Notebook: nanobody changes against an actinomycete DUF3892 domain protein

Target, DUF3892 domain-containing protein from Actinomycetes: MAIEITHVRFGGTIKTEDEIVRYRWKNTGTGTTGESDKPTLVAWVESNPGAAVVGSGTNRVQVGVVDPVRGRKYLRTYADGKWTNNLVNLPTF
Starting nanobody, numbered sequentially from its first residue: QVQLVESGGGSVQAGGSLRLSCAASGSTFSELYVGWYRQAPGKQRELVAAINDFDFPYYADFVKGRFTISRDNAKNTVYLQMNSLKPEDTAVYYCKALVLGDGSSLSVVTYWGQGTQVTVSS

Backbone model:
Amino acid sequence: MAIEITHVRFGGTIKTEDEIVRYRWKNTGTGTTGESDKPTLVAWVESNPGAAVVGSGTNRVQVGVVDPVRGRKYLRTYADGKWTNNLVNLPTF
Amino acid sequence: QVQLVESGGGSVQAGGSLRLSCAASGSTFSELYVGWYRQAPGKQRELVAAINDFDFPYYADFVKGRFTISRDNAKNTVYLQMNSLKPEDTAVYYCKALVLGDGSSLSVVTYWGQGTQVTVSS
């Protein structure tokens, strides 16, 4: 089972991963869509490591949780052991 | 319903290898998120590795490249190849499967196997 994050909502004018406040996602098995705020989805990804993805086909990457020294946890994509910035490039909603 | 049967546990000397198998039945295997967990005596059960339905693996930090998780959808089986085993890897290893529930929520349905013992001697 996996979810694909398809859209993001930023809390203000700054478009960085830590400024995303809400996510739209799709259940990849059933096609059903949903929305979650940041605290809810962060907790879900922590409980289900590797179960969230962005993109499709050969461009698909996993989503992980960043636990910064200052500030709240947030989601970021990663590939090949390195963080990437695929979430901020998703369509907004 | 999903049923999980672990196998491949046993006793080995430090530095040895084991391959654990988790055979799944009762549901569409290719839709499962499958994880290996372990529990040593007196400790909490901890995640070792997981693999999603796109074959993306996740590994706990203590694995440090020693274990490899893989999936064979034709055999409905997830494997954990464990190399360079250490005495601290001694535990009961459990297979866990997850599937998303119906609807638009993030609810999951969880299934556990009975576990398989791994013992690593110095």

Each effect reported here rests on how a structure prediction model rated the interface, so structures and outcomes alike were computed, not measured.

1. Mutant N52Q/F56S/L98F carried two changes in CDR2 and one in CDR3. Its predicted effect on target engagement was a large reduction relative to the running best, here the starting design, which was kept. Before the changes, the Asn52 side chain hydrogen-bonded to the backbone of target Gly50, Phe56 packed against Val53, Arg60, Val61 and Gln62, and Leu98 packed against Met1. The mutant had no reliable modelled pose, so its new contacts are unknown. Loss of the large nonpolar Phe56 may have contributed, but the three changes cannot be separated.

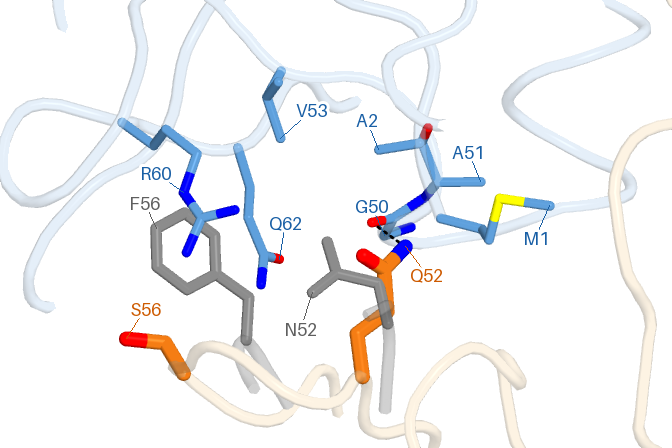
Close-up of N52Q and F56S, with old side chains in gray, new ones in orange and target residues, including Gly50, Arg60 and Gln62, in blue. Throughout, dashed lines are the polar contacts of just the one model drawn; the description keeps to bonds found in a majority of the models.

2. Mutant L106E placed an acidic residue in CDR3. In this variant the binder's predicted hold on the target was far weaker, and Leu106 was retained. That leucine had packed against target Ile3, Trp25, Leu41 and Trp44, with a backbone hydrogen bond to Trp44. No dependable pose was predicted for the mutant. The likely reason is that a charged side chain suits this nonpolar, aromatic surface poorly.

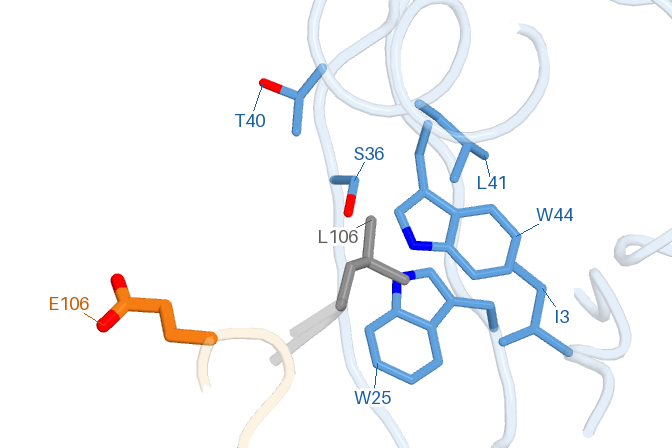
Close-up of L106E laid onto the earlier design's pose, with target Ile3, Trp25, Leu41 and Trp44.

3. Mutant S104T exchanged one small hydroxyl residue for another in CDR3. As a result, predicted affinity toward the target was neither gained nor lost, and the running best stayed as it was. Ser104 had only marginal contact with target Trp25, Thr32, Thr33 and Gly34, and Thr104 touched the same residues just as lightly. The added methyl group probably had too little contact to matter.

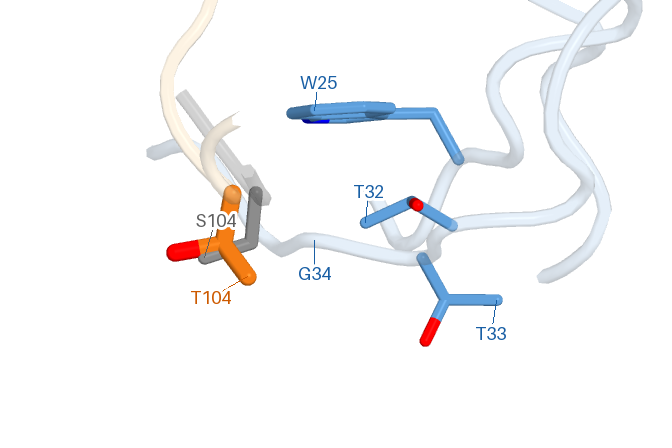
Close-up of S104T beside target Trp25, Thr32, Thr33 and Gly34.

4. Mutant F54Y/Y58F/S104D changed two CDR2 aromatics and one CDR3 residue. Engineered into the running best, the set was predicted to loosen binding to the target, and it was not kept. Residue 54 still packed against target Ala2, Thr28, Val53 and Arg60, residue 58 still packed against Pro49, and residue 104 remained at the edge of the contact. The listed contacts therefore do not explain the decline, and no single change can be blamed.

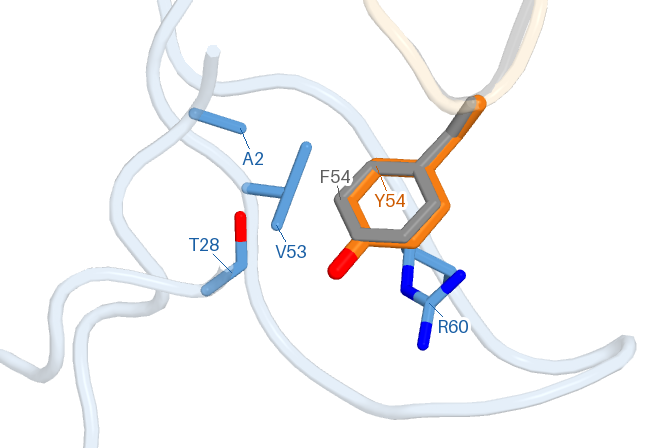
Close-up of F54Y with target Ala2, Thr28, Val53 and Arg60.

5. Mutant E31I/L32A/N52K combined two CDR1 changes with one in CDR2. The predicted effect on target engagement was a large reduction relative to the running best, which was left unaltered. Originally Glu31 shared a backbone-to-backbone hydrogen bond with target Met1, Leu32 lightly touched Met1, and the Asn52 side chain hydrogen-bonded to the Gly50 backbone. The mutant's pose was too uncertain to show what replaced these contacts. Lys52 is longer and charged, which may have disturbed the Asn52 site, though its share of the effect is unresolved.

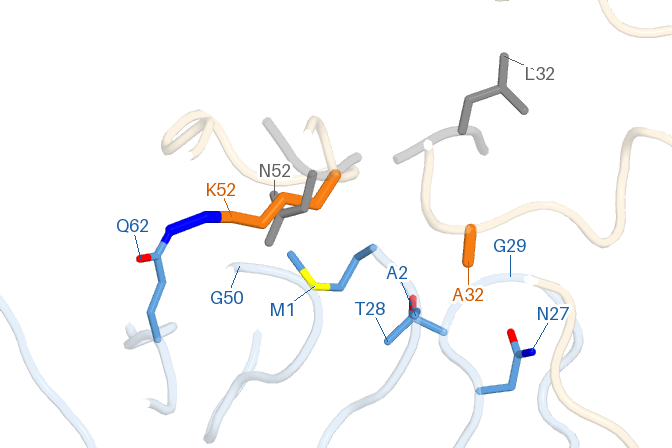
Close-up of L32A and N52K, with target Met1 and Gly50 among the residues drawn.

6. Mutant F54K replaced a CDR2 aromatic with a basic residue. In this variant the binder's predicted hold on the target was weaker, and Phe54 was kept. Phe54 had packed against target Ala2, Thr28, Val53 and Arg60; Lys54 kept only Arg60. Leu98 gained packing against Asn48, evidently without making up the difference. Lost nonpolar contact, and a positive charge placed beside the positively charged Arg60, probably account for the decline.

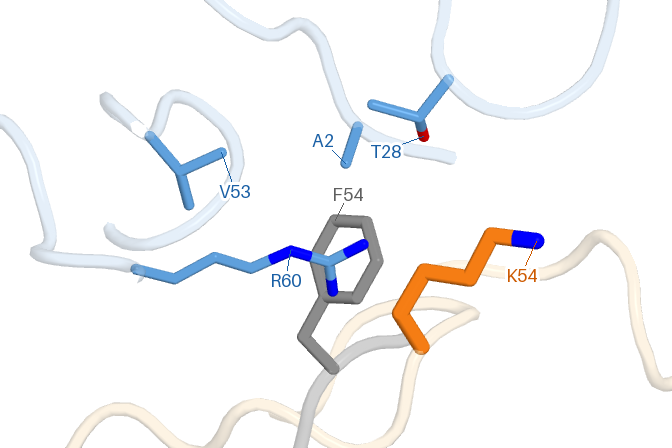
Close-up of F54K with target Ala2, Thr28, Val53 and Arg60.

7. Mutant L32K/D53F/F54A altered one CDR1 and two CDR2 residues. As a result, much predicted affinity toward the target was lost, and none of the changes was adopted. Leu32 had grazed target Met1, Asp53 had packed against Met1, and Phe54 had packed against Ala2, Thr28, Val53 and Arg60. The mutant's interface could not be modelled with confidence. Trimming Phe54 to alanine removes most of a nonpolar side chain, a plausible contributor, but the trial does not isolate it.

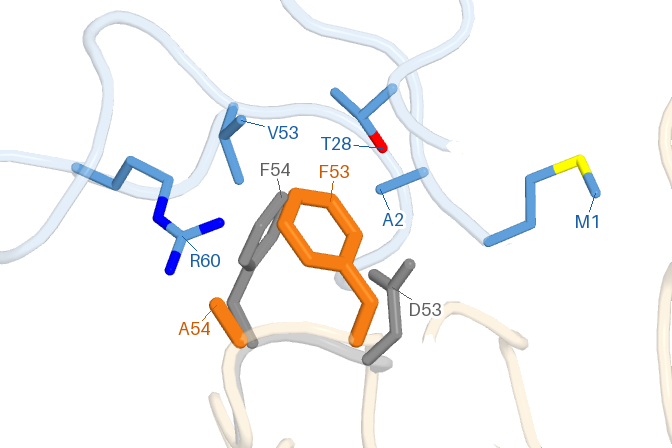
Close-up of D53F and F54A, with target Met1, Ala2, Thr28, Val53 and Arg60.

8. Mutant L32Y introduced an aromatic residue in CDR1. Engineered into the running best, it was predicted to tighten binding to the target, and it became the new running best. Both Leu32 and Tyr32 made only slight contact with target Met1. The contacts thus offer no clear reason for the improvement.

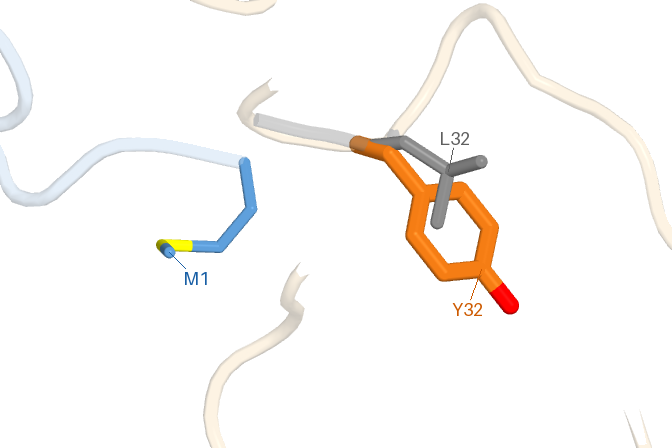
Close-up of L32Y beside target Met1.

9. Mutant S105D added a negative charge in CDR3. Its predicted effect on target engagement was comparable to the running best, which was retained. Ser105 had only brushed target Trp25, and Asp105 did the same. A residue at the margin of the interface would be expected to have little influence.

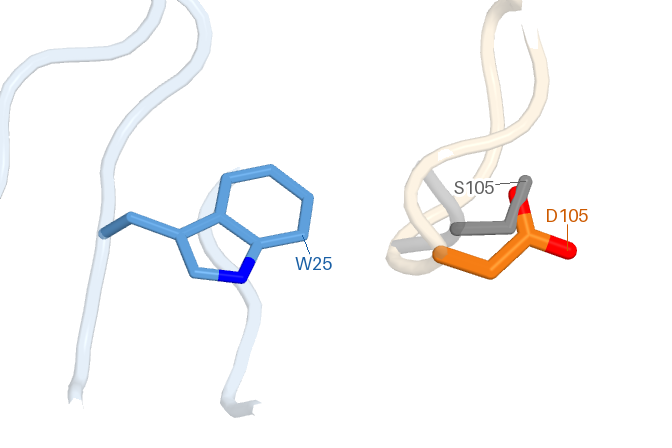
Close-up of S105D beside target Trp25.

10. Mutant F54W/F56Y/L106I changed two CDR2 aromatics and a CDR3 leucine. In this variant the binder's predicted hold on the target was far weaker, and the running best was unchanged. There, Phe54 packed against target Ala2, Thr28, Val53 and Arg60; Phe56 against Arg60, Val61 and Gln62; and Leu106 against Ile3, Trp25, Leu41 and Trp44, with a backbone hydrogen bond to Trp44. With no confident mutant pose, these fairly conservative exchanges cannot be assessed one by one. Altered side-chain shape is one possible reason.

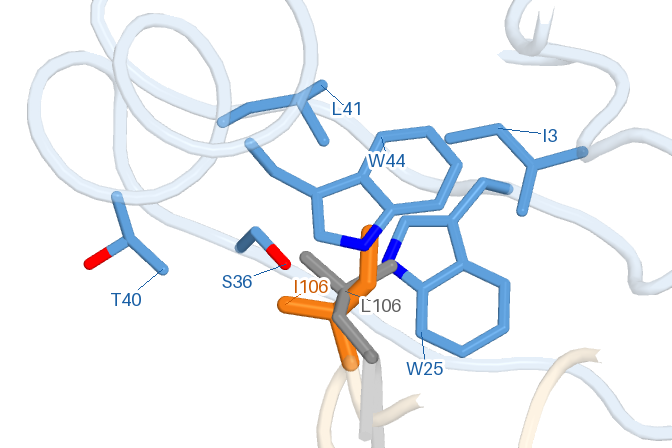
Close-up of L106I, with target Ile3, Trp25, Leu41 and Trp44 among the residues drawn.

11. Mutant G103S added a small polar side chain in CDR3. As a result, predicted affinity toward the target was neither gained nor lost, and Gly103 stayed. Both residues made faint contact with target Thr32. Elsewhere, Tyr32 of the binder formed a backbone-to-backbone hydrogen bond with Met1, but this brought no appreciable predicted benefit.

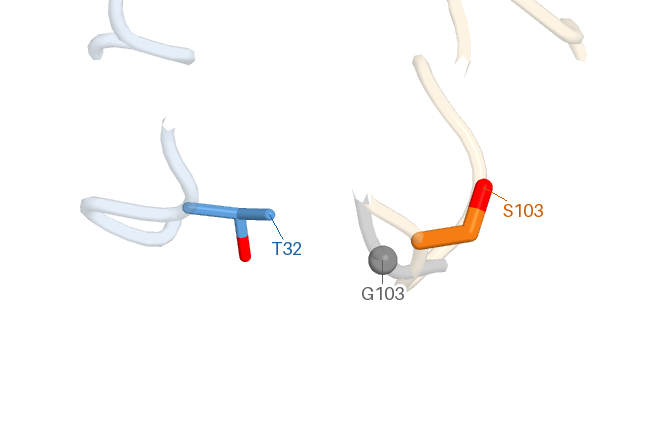
Close-up of G103S beside target Thr32.

12. Mutant L100Y put a larger, more polar residue in CDR3. Engineered into the running best, it was predicted to loosen binding to the target, and Leu100 was kept. Leu100 had packed against target Met1, Ile3, Asn27 and Trp44. Tyr100 gave up Trp44, added Ala2, and its side chain hydrogen-bonded to the backbones of Ala2 and Ile3; Leu98 also gained packing against Asn48. Lost nonpolar contact with Trp44 may have outweighed these gains.

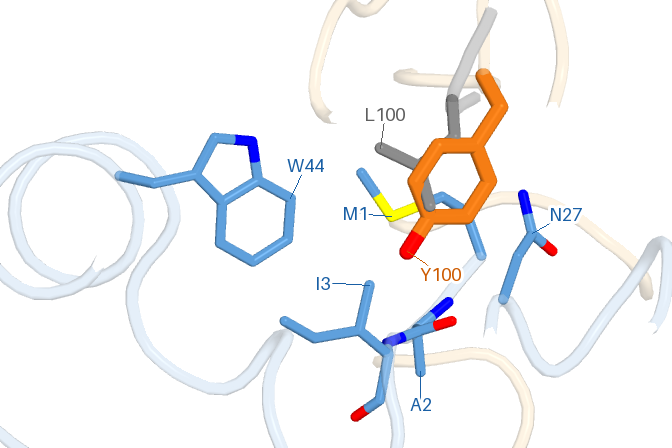
Close-up of L100Y with target Met1, Ala2, Ile3, Asn27 and Trp44.

13. Mutant N52Y replaced a compact polar residue in CDR2 with a bulky aromatic one. Its predicted effect on target engagement was a large reduction relative to the running best, so Asn52 remained. The Asn52 side chain's hydrogen bond to the target Gly50 backbone disappeared, while Tyr52 packed against Ala2 and Val53. Phe54 lost Val53, Phe56 lost Val61 and Leu100 lost Ile3. Tyrosine's bulk probably displaced neighboring contacts.

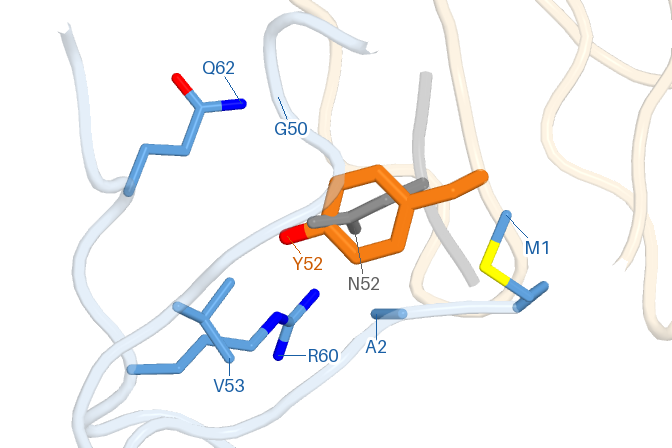
Close-up of N52Y, with target Ala2, Gly50 and Val53 among the residues drawn.

14. Mutant F56L exchanged a CDR2 aromatic for a smaller nonpolar residue. In this variant the binder's predicted hold on the target was stronger, and the change was carried forward. Phe56 had packed against target Arg60, Val61 and Gln62. Leu56 kept Arg60 and Gln62, lost Val61, and gained a backbone hydrogen bond to Gln62. That bond may have more than offset the lost packing.

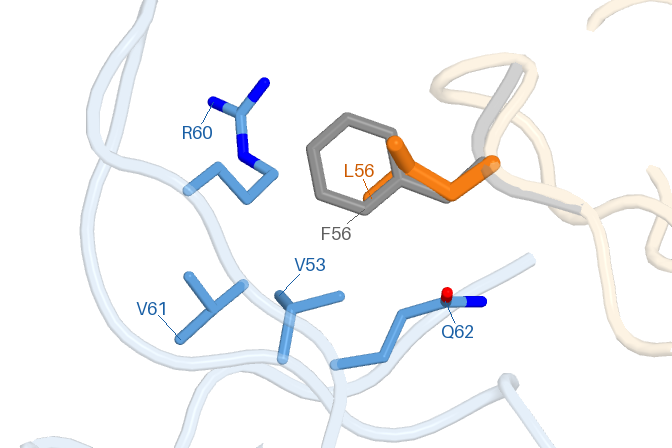
Close-up of F56L with target Val53, Arg60, Val61 and Gln62.

15. Mutant Y33L/L98S/V108Q combined one CDR1 change with two in CDR3. As a result, predicted affinity toward the target was gained, and all three changes entered the running best. Tyr33 had packed against target Met1, Asn48, Pro49 and Ala51, with a side-chain hydrogen bond to the Pro49 backbone; Leu33 kept Met1, Asn48 and Ala51. Ser98 still packed against Met1. Val108 had made marginal contact, whereas Gln108 packed against Met1 and hydrogen-bonded to Trp44 and Asn48.

Elsewhere, Tyr58 gained Gly50, the Lys96 side chain bonded to the Ser47 backbone, and the Gly101 backbone bonded to Asn27. Phe54 lost Val53, and Leu106 lost its backbone bond to Trp44. Gln108's added polar contacts may have helped, but the gain belongs to the set.

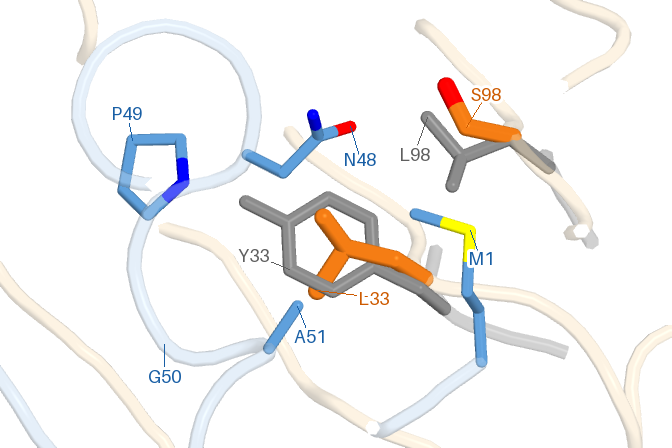
Close-up of Y33L and L98S with target Met1, Asn48, Pro49, Gly50 and Ala51.

16. Mutant S105G removed a small side chain from CDR3. Engineered into the running best, it was predicted to preserve binding to the target, and Ser105 was retained. Residue 105 made slight contact with target Trp25 in both forms. Backbone hydrogen bonds from Gly101 to Asn27 and from Asp102 to Thr32 vanished, yet the predicted outcome barely moved, which the contacts do not explain.

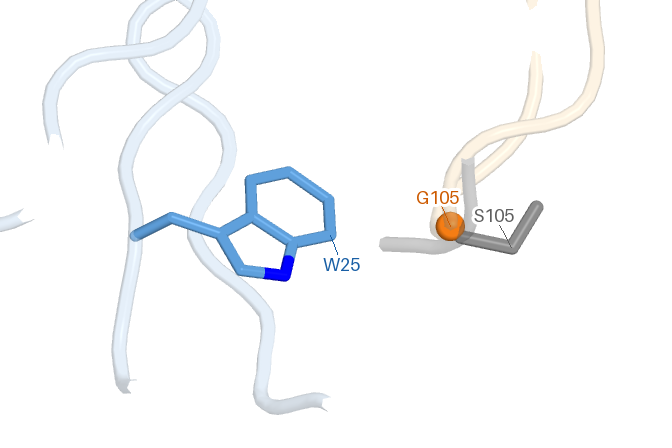
Close-up of S105G beside target Trp25.

17. Mutant D53S replaced an acidic CDR2 residue with a small neutral one. Its predicted effect on target engagement was improved relative to the running best, and Ser53 was carried forward. Asp53 had packed against target Met1. Ser53 kept that contact and added a side-chain hydrogen bond to the Met1 backbone, a likely reason for the gain.

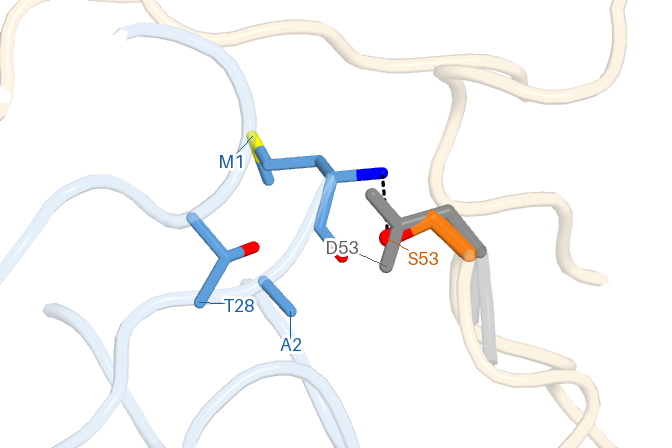
Close-up of D53S with target Met1, Ala2 and Thr28.

18. Mutant Y32V replaced the CDR1 tyrosine with a smaller, nonaromatic residue. In this variant the binder's predicted hold on the target was weaker, and Tyr32 stayed. In the running best, Tyr32 shared a backbone-to-backbone hydrogen bond with target Met1; Val32 merely grazed Met1. Loss of that bond may explain part of the decline.

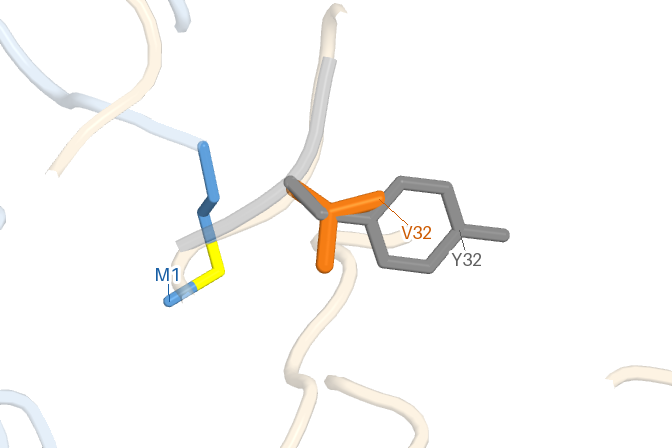
Close-up of Y32V beside target Met1.

19. Mutant K96Q exchanged a basic CDR3 residue for a neutral polar one. As a result, predicted affinity toward the target was neither gained nor lost, and Lys96 was kept. The Lys96 side chain had hydrogen-bonded to the target Ser47 backbone, while Gln96 made no lasting contact. Tyr58 also lost its packing against Gly50. These contacts therefore seem to have contributed little.

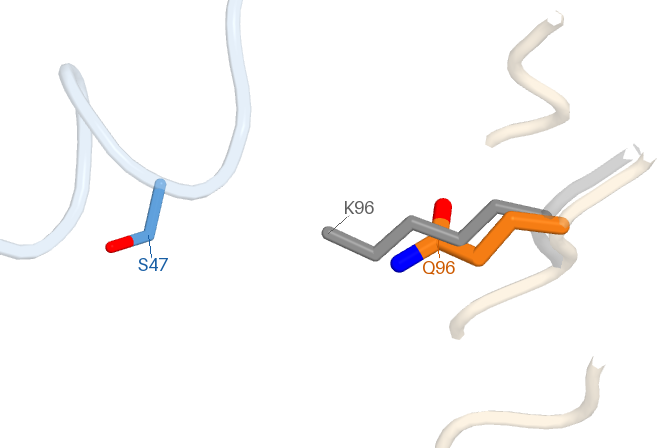
Close-up of K96Q beside target Ser47.

The overall best was the running best left by D53S. It carried L32Y, Y33L, D53S, F56L, L98S and V108Q, and was predicted to bind far better than the start.

Final nanobody: QVQLVESGGGSVQAGGSLRLSCAASGSTFSEYLVGWYRQAPGKQRELVAAINSFDLPYYADFVKGRFTISRDNAKNTVYLQMNSLKPEDTAVYYCKASVLGDGSSLSQVTYWGQGTQVTVSS

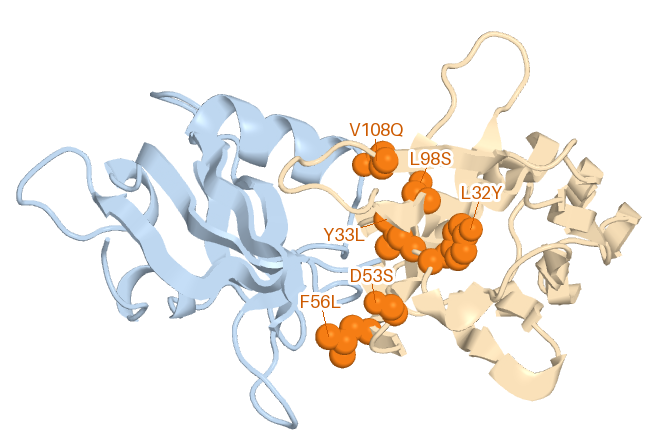
The whole final complex, with the target in pale blue, the binder in pale orange and the side chains that differ from the start as orange spheres.

What this target wants from a binder, as far as the predictions go, is nonpolar CDR3 side chains against its aromatic surface. They favor leucine at 106, against Ile3, Trp25 and Trp44, and at 100, against Met1, Asn27 and Trp44. Glutamate at 106 and tyrosine at 100 were each unfavorable alone.

In CDR2, the predictions favor Asn52 for its bond to the Gly50 backbone, and bulky Tyr52 should be avoided. Phe54 suits Ala2, Thr28 and Arg60 better than lysine does; its other replacements were tested only in sets. Leucine is favored at 56, and small, neutral serine at 53, beside Met1.

In CDR1, tyrosine at 32 was favored over leucine and valine, although its contacts only partly explain why. Leu33, Ser98 and Gln108 are supported as a group, not individually. Positions 103 and 105 tolerated the single changes tried, as did 104 with threonine and 96 with glutamine, so they appear to be less productive places to seek gains.